The target is a bacterial HTH gntR-type domain-containing protein.

Target sequence: MAWTLDSDRPIFLQIVERIQTDIVSGRYQPGDKLPSVRDLAAEASVNPNTMQKAFAELERTGLVYSRRTSGRFITEDCHMIEQLKTSLATKKMEEFLAQMRQLGFQNDEILSLMNQTMKGEKQ

Starting minibinder sequence: SQEEENEAEKERLLAEYDALEEINERIFKEIEELQEEMEANGSSAESQAILNALIALNYTVLDKLDEVEDKYEALEQ

Co-folded model of the target and the binder:
């Protein structure tokens, strides 16, 4: 899947978010080996130091670990992955609700509109 | 024996990996410091040339790290 990077936010954070999404969606499984820094930087069309910064952040948060000479791997802590999934979903919901409130919608109106939209999608 | 030769080679590869990682960390830090300086004080033809050289060196060191990892993995079979 092609990488889409937005110039108005730090590139390394978008790389972190993409890999987080790949982990929670199961595109990367627990214990999977990540591509090398060089290979993933080429795939994303970013300089290696930007990819290295993203990897350092993923390691700092415990989602990725390194094994000397073997590369970097997705955490095997499935509990952490489930917590990440919930956290990402909560953040998106908060952003959505904030935007709806900015448009002047009340809670009951938001729920009604969401329900209608979800019924239309099933069709 | 072949096992003894493989273990000696693994030891050489581990030492090489450690040295390359140290160099890589220094390059990474130098790039970040230069980029911060260029943001604060503006860039010049000279600072851009140094940055490009560091980025090229970064690629070279990462290629060597990948090569060492591949050689080590091959000995693990």
């Amino acid at each position: 899947m092609a990488w889409t990077l937005d110039s108005d936010r730090p590139i390394f954070l978008q790389i972190v978010e993409r890999i987080q999404t790949d982990i929670v969606s199961g595109r990367y499984q627990p214990g999977d080996k990540l591509p090398s820094v060089r290979d993933l930087a080429a795939e994303a069309s970013v300089n290696p130091n930007t990819m290295q910064k993203a990897f350092a952040e993923l390691e700092r948060t415990g989602l990725v670990y390194s094994r000397r000479t073997s590369g970097r791997f997705i955490t095997e802590d499935c509990h952490m992955i489930e917590q990440l999934k919930t956290s990402l979903a909560t953040k998106k919901m908060e952003e959505f609700l904030a935007q709806m409130r900015q448009l002047g919608f009340q809670n009951d109106e938001i729920l009604s509109l969401m329900n209608q939209t979800m019924k239309g999608e099933k069709q | 024996s072949q096992e003894e030769e493989n273990e000696a080679e693994k030891e050489r590869l581990l030492a090489e990996y450690d040295a390359l990682e140290e160099i890589n960390e220094r390059i990474f830090k130098e790039i970040e410091e230069l980029q911060e300086e260029m943001e604060a004080n503006g860039s010049s033809a000279e600072s851009q040339a140094i940055l490009n050289a560091l980025i090229a060196l970064n690629y070279t060191v990462l290629d060597k790290l990948d090569e060492v990892e591949d050689k080590y993995e091959a000995l693990e079979q």

Every structure and binding effect described here is a computational prediction rather than a measurement.

## Mutant 1: D66H

True or false: the D66H mutant is predicted to bind less tightly than its parent sequence, the starting design. True. In the binder's second helix, D66 hydrogen-bonds to target S36, though it lies near the like-charged target D39. With histidine there, the binder cannot be placed reliably on the target, so any relief of that repulsion apparently fails to pay off. The parent sequence stays.

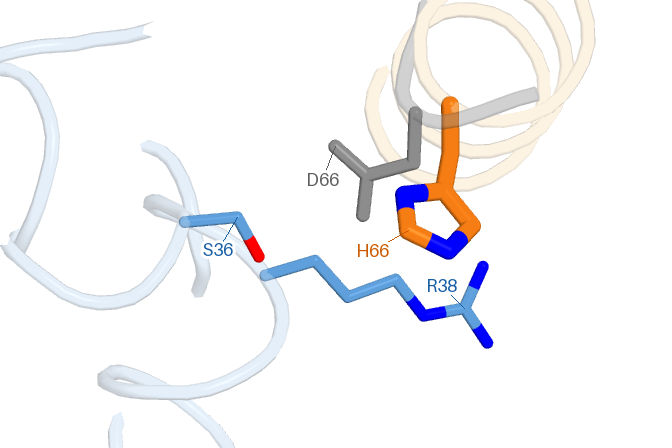
D66H beside target S36 and R38, with the old side chain in gray, the new one in orange and target residues in blue. Only one of the repeated predictions is pictured each time, with dashes for its possible hydrogen bonds; the description keeps to bonds found in a majority of the models.

## Mutant 2: Y17I

Is Y17I bad news for predicted binding? Yes, it is, and the change is dropped. Y17, in the binder's first helix, rests against target loop residues R68 and T69. The isoleucine mutant has no dependable modelled complex, perhaps because a short, branched side chain cannot replace the broad aromatic face.

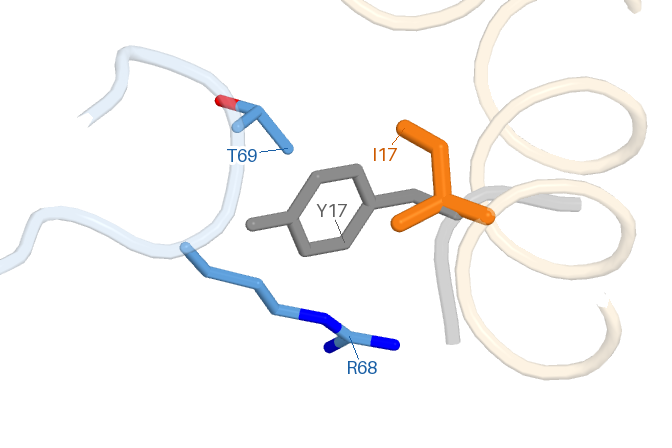
Y17I with target R68 and T69.

## Mutant 3: D63G

What is the expected effect of D63G on binding? Essentially none, so the parent sequence stands. D63, in the binder's second helix, forms a salt bridge with target R38, whereas glycine only grazes that arginine. This charge pair appears dispensable.

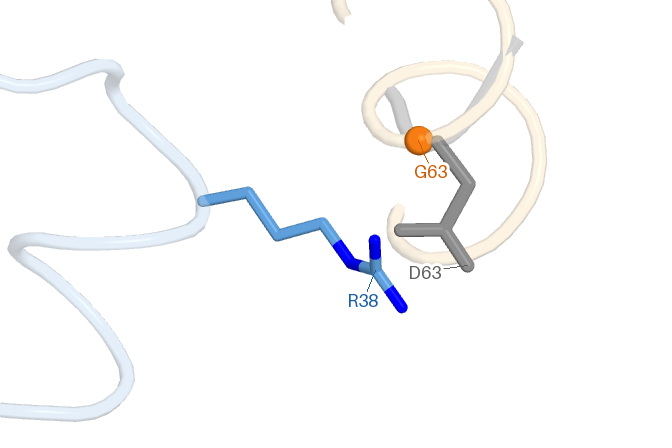
D63G with target R38.

## Mutant 4: I31L

If the binder carried I31L, would its predicted binding get stronger? No, it would stay about the same. Both side chains lie against target N49 from the binder's first helix. They match in size and hydrophobicity, and the different branching seems to matter little. I31 is retained.

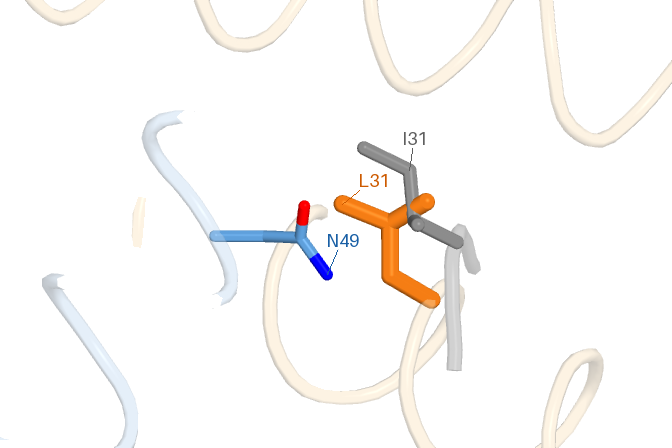
I31L with target N49.

## Mutant 5: D66G and E73Q

True or false: the mutant with D66G and E73Q is predicted to bind less tightly than the parent sequence. False; the two are roughly equal, and neither change is kept.

In the binder's second helix, G66 gives up the hydrogen bond to target S36 but also removes the charge near target D39. Q73 trades a salt bridge with target K33 for hydrogen bonds to target S70 and the backbone of T69. Binder L62 also loses touch with target V37. Gains and losses may cancel, but the changes cannot be judged separately.

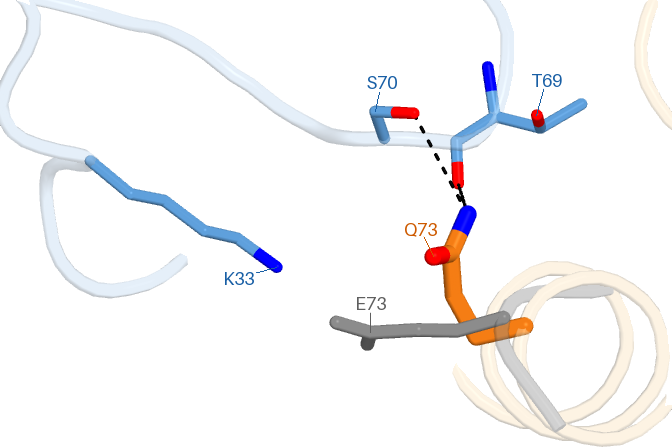
E73Q with target K33, T69 and S70.

## Mutant 6: L62Q

Does L62Q spell trouble for predicted binding? Yes, it weakens it, and L62 stays. From the binder's second helix, leucine nestles against target V37, R38 and P48. Glutamine keeps V37 and hydrogen-bonds to target Q52 but leaves R38 and P48, while binder F28 parts from target N49. The new polar contact seems a poor trade for hydrophobic packing.

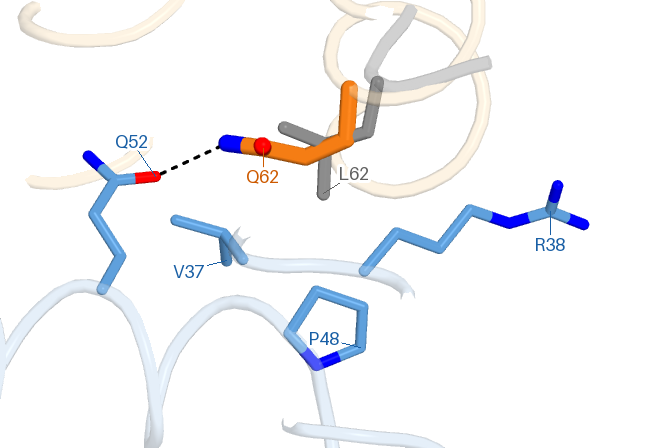
L62Q with target V37, R38, P48 and Q52.

## Mutant 7: E32L

What should we expect E32L to do to binding? We should expect it to diminish binding, so the change is discarded. E32, in the binder's first helix, forms a salt bridge with target K53. Leucine cannot pair with that charge, which may be why the mutant's position on the target becomes uncertain.

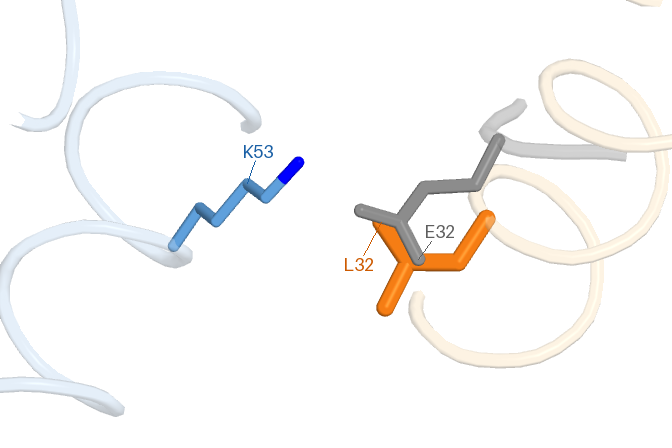
E32L with target K53.

## Mutant 8: N24L

Would N24L strengthen predicted binding? No, it would remain much the same. N24, in the binder's first helix, hydrogen-bonds to target Q52, and leucine leans against that residue instead. Either kind of contact seems to serve, and the parent sequence is unchanged.

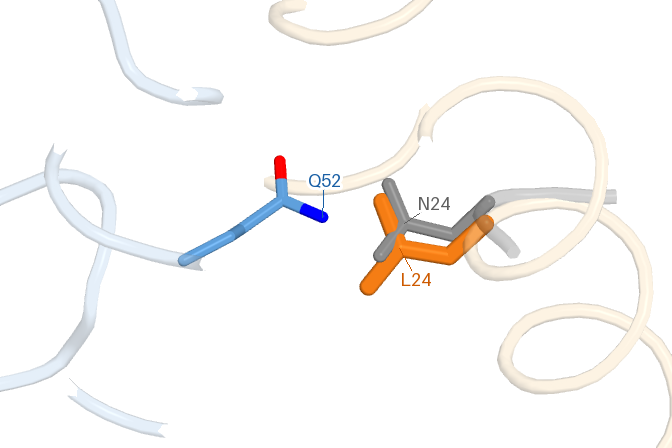
N24L with target Q52.

## Mutant 9: D18Y

True or false: the D18Y mutant is predicted to hold the target less tightly than the parent sequence. True, and by a wide margin, so D18 stays. This aspartate in the binder's first helix forms a salt bridge with target R68. Tyrosine removes the charge and adds a bulky ring that may be hard to accommodate. No trustworthy arrangement of the complex emerges to show the cause.

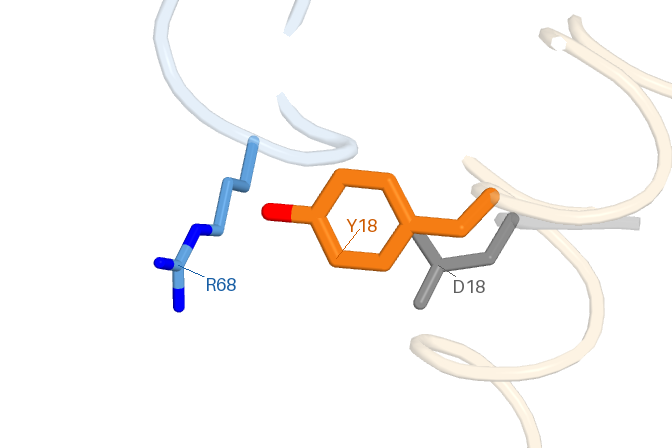
D18Y with target R68.

## Mutant 10: N58R

Is N58R bad news for modelled binding? Yes, very bad news, and it is rejected. N58, in the binder's second helix, hydrogen-bonds to target Q52. With arginine, the binder finds no convincing placement. A long, positive side chain plausibly suits this spot poorly, on a target face that already carries R38 and K53.

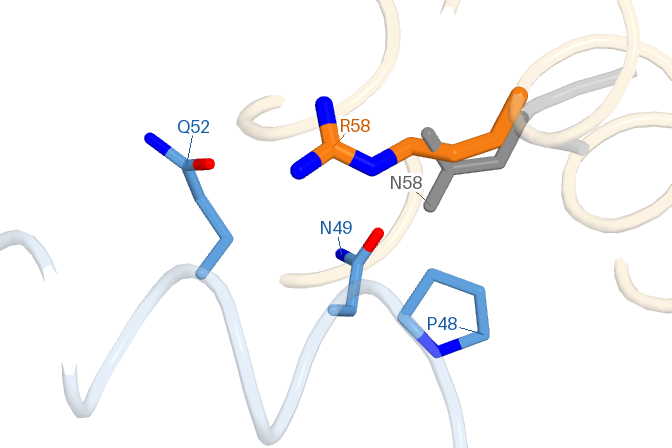
N58R with target P48, N49 and Q52.

## Mutant 11: L62K

How is L62K expected to affect binding? It is expected to diminish it greatly, so leucine remains. Binder L62 covers target V37, R38 and P48, while the lysine mutant yields no reliable complex. Burying a charge against hydrophobic groups is costly, and the positive R38 probably adds repulsion.

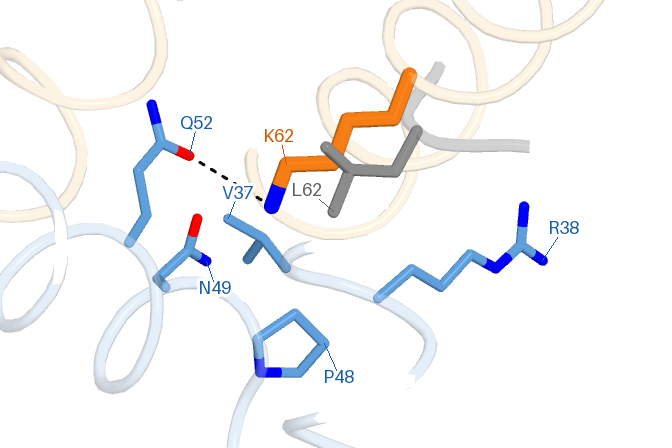
L62K with target V37, R38, P48, N49 and Q52.

## Mutant 12: L62V

With L62V, would the binder's predicted grip get stronger? No, it would weaken, and the change is set aside. Valine still meets target R38 but no longer reaches V37 or P48. Binder Y59 gains a hydrogen bond to target N47, which does not make up the difference. Alongside the glutamine and lysine results, this suggests that position 62 needs both hydrophobicity and reach.

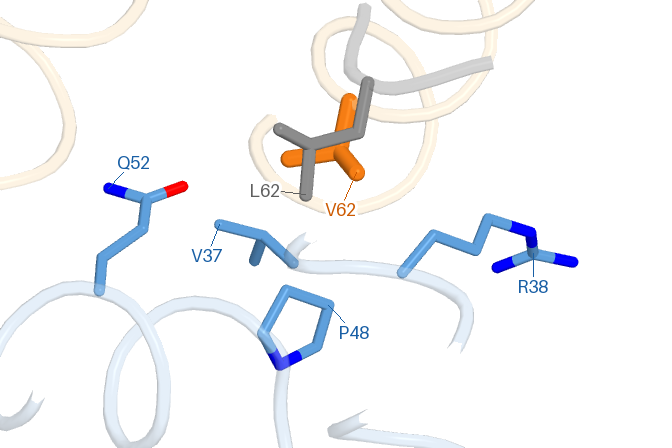
L62V with target V37, R38, P48 and Q52.

## Mutant 13: N58E

True or false: the N58E mutant is computed to bind less tightly than the parent sequence. False; they are about level, and the parent sequence stands. Glutamate loses the hydrogen bond to target Q52 and settles against target P48 and N49. Elsewhere, the salt bridge between binder E73 and target K33 disappears. Position 58 apparently tolerates a longer, negative side chain far better than it does arginine.

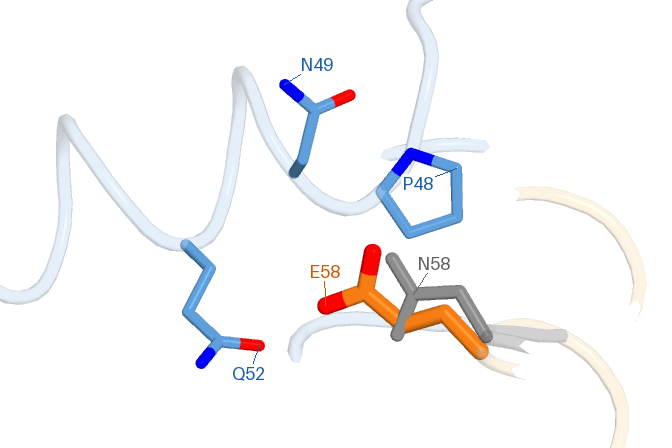
N58E with target P48, N49 and Q52.

## Mutant 14: L14S

Does L14S bode ill for predicted binding? No, it improves it, and this mutant becomes the parent sequence. L14, in the binder's first helix, lies against target R68, whereas serine only brushes R68 and T69. A small polar residue might give this target loop more room, but the contacts do not explain the gain.

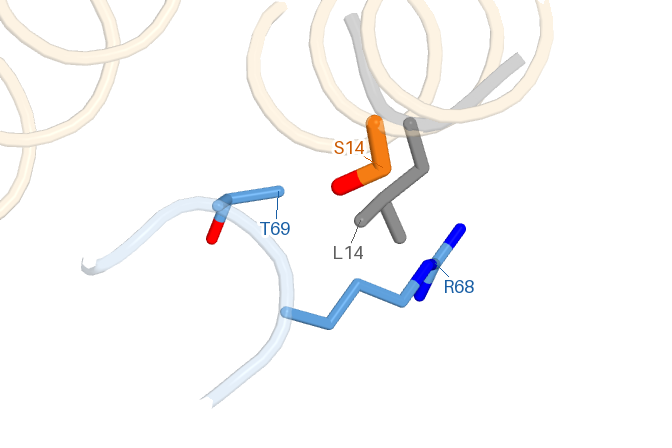
L14S with target R68 and T69.

## Mutant 15: N58M and D63A

What is the expected effect of N58M together with D63A? They are expected to enhance binding, and both join L14S in the new parent sequence.

M58 replaces the hydrogen bond to target Q52 with packing across P48, N49 and Q52, a job suited to its flexible, nonpolar side chain. A63 touches target R38 without the old salt bridge, and binder D66 now pairs with that arginine. Binder I55 also comes to rest on target P48. Fuller coverage of the proline may help, but neither change is tested alone, so the credit belongs to the pair.

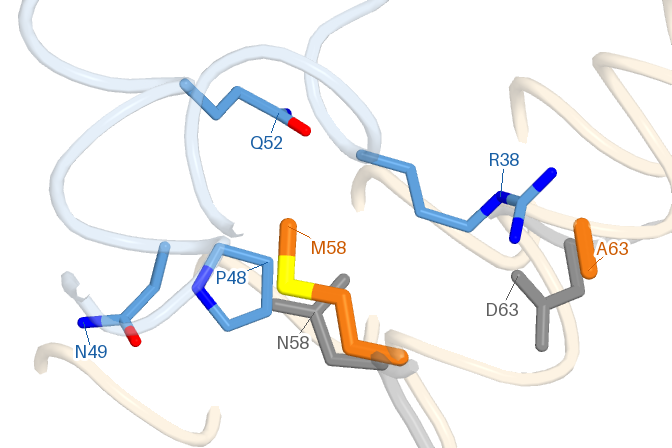
N58M and D63A with target R38, P48, N49 and Q52.

## Mutant 16: D18E

If the binder carried D18E, would modelled binding tighten? No, it would hardly move, and the change is not adopted. The longer glutamate preserves the salt bridge with target R68. Binder S14 gains a hydrogen bond to target T69, and binder E73 pairs with target K33, but these additions bring no clear benefit.

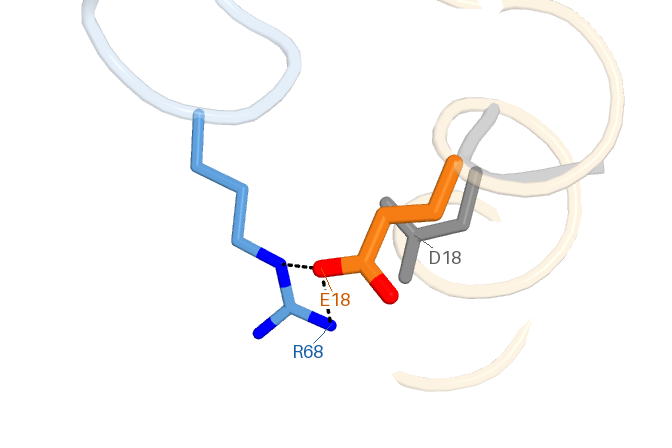
D18E with target R68.

## Mutant 17: A63L

True or false: the A63L mutant is predicted to bind more weakly than the parent sequence. False; they are comparable, and A63 stays. Leucine, like alanine, sits against target R38, and its extra bulk finds no new partner. Together with the glycine result, this suggests that binder position 63 is permissive.

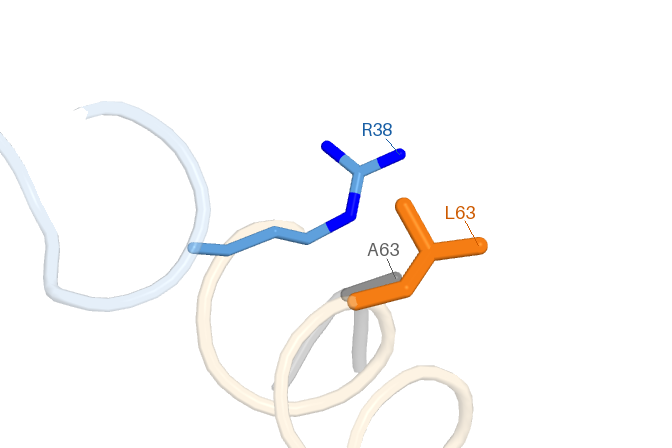
A63L with target R38.

## Mutant 18: Y59W

Is Y59W bad news for computed binding? No, it is good news, and the change enters the parent sequence. By now Y59, in the binder's second helix, contacts target R38 and P48. Tryptophan keeps both and extends to target A41 and A42, so its larger ring system probably helps by covering more nonpolar surface. Salt bridges also appear from binder E21 to target R72 and from binder E73 to target K33.

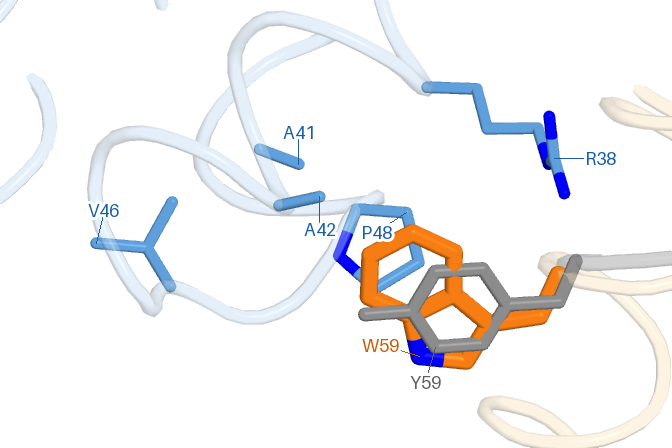
Y59W with target R38, A41, A42, V46 and P48.

## Mutant 19: D18L

What effect is D18L expected to have on binding? Little or none, and D18 is kept. Leucine loses the salt bridge and scarcely reaches target R68. Binder E21 also loses its pairing with target R72, while binder E69 gains a salt bridge with target K33 and contact with S70. These shifts may offset one another. Since the charge at position 18 is expendable here, tyrosine's earlier setback may owe more to its ring, although it arose in a different parent sequence.

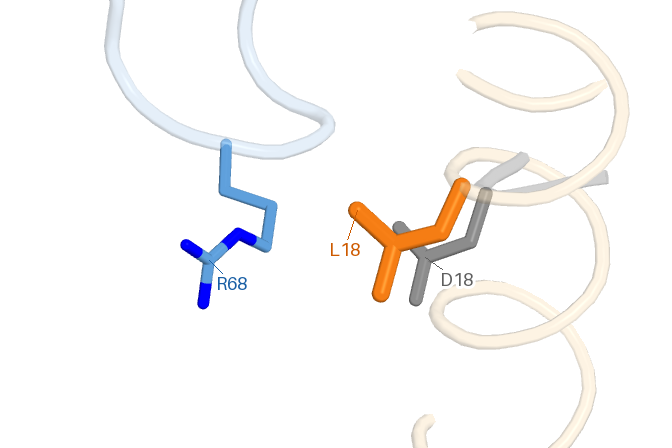
D18L with target R68.

## What the target wants

The best design is mutant 18, which carries L14S, N58M, Y59W and D63A. It is predicted to bind far better than the starting design, and its interface is modelled with confidence.

Final sequence: SQEEENEAEKERLSAEYDALEEINERIFKEIEELQEEMEANGSSAESQAILNALIALMWTVLAKLDEVEDKYEALEQ

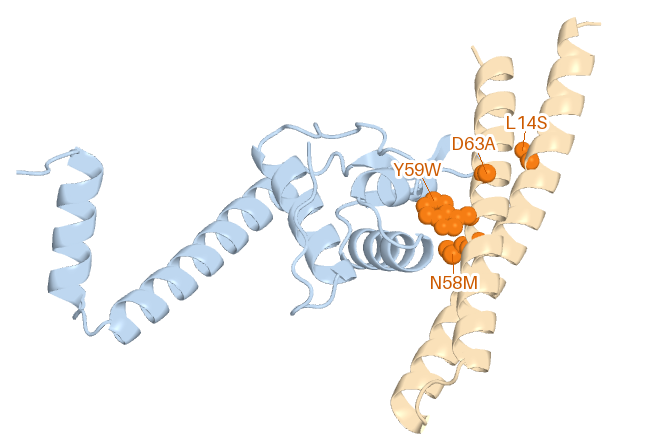
The whole final complex, with the target in pale blue, the binder in pale orange and the side chains that differ from the start as orange spheres.

The predictions favor a nonpolar cluster on the binder's second helix, with I55, M58, W59 and L62 gathered around target P48. Position 59 benefits from a large aromatic that reaches target A41 and A42. Position 62 does best with leucine, spanning target V37, R38 and P48. Methionine at 58 is favored in combination with alanine at 63.

On the binder's first helix, the predictions favor aromatic Y17 against target R68 and T69, acidic E32 opposite target K53, and small S14 over leucine. Binder F28 lies across target N49, Q52 and K53, though no mutant tests it. Positions 24, 31 and 63 tolerate the alternatives tried, and position 18 accepts either acid or leucine. Extra hydrogen bonds and salt bridges do not reliably improve predicted binding.

The predictions argue most strongly against arginine at 58, lysine at 62 and tyrosine at 18. They also disfavor glutamine or valine at 62, isoleucine at 17, leucine at 32 and histidine at 66.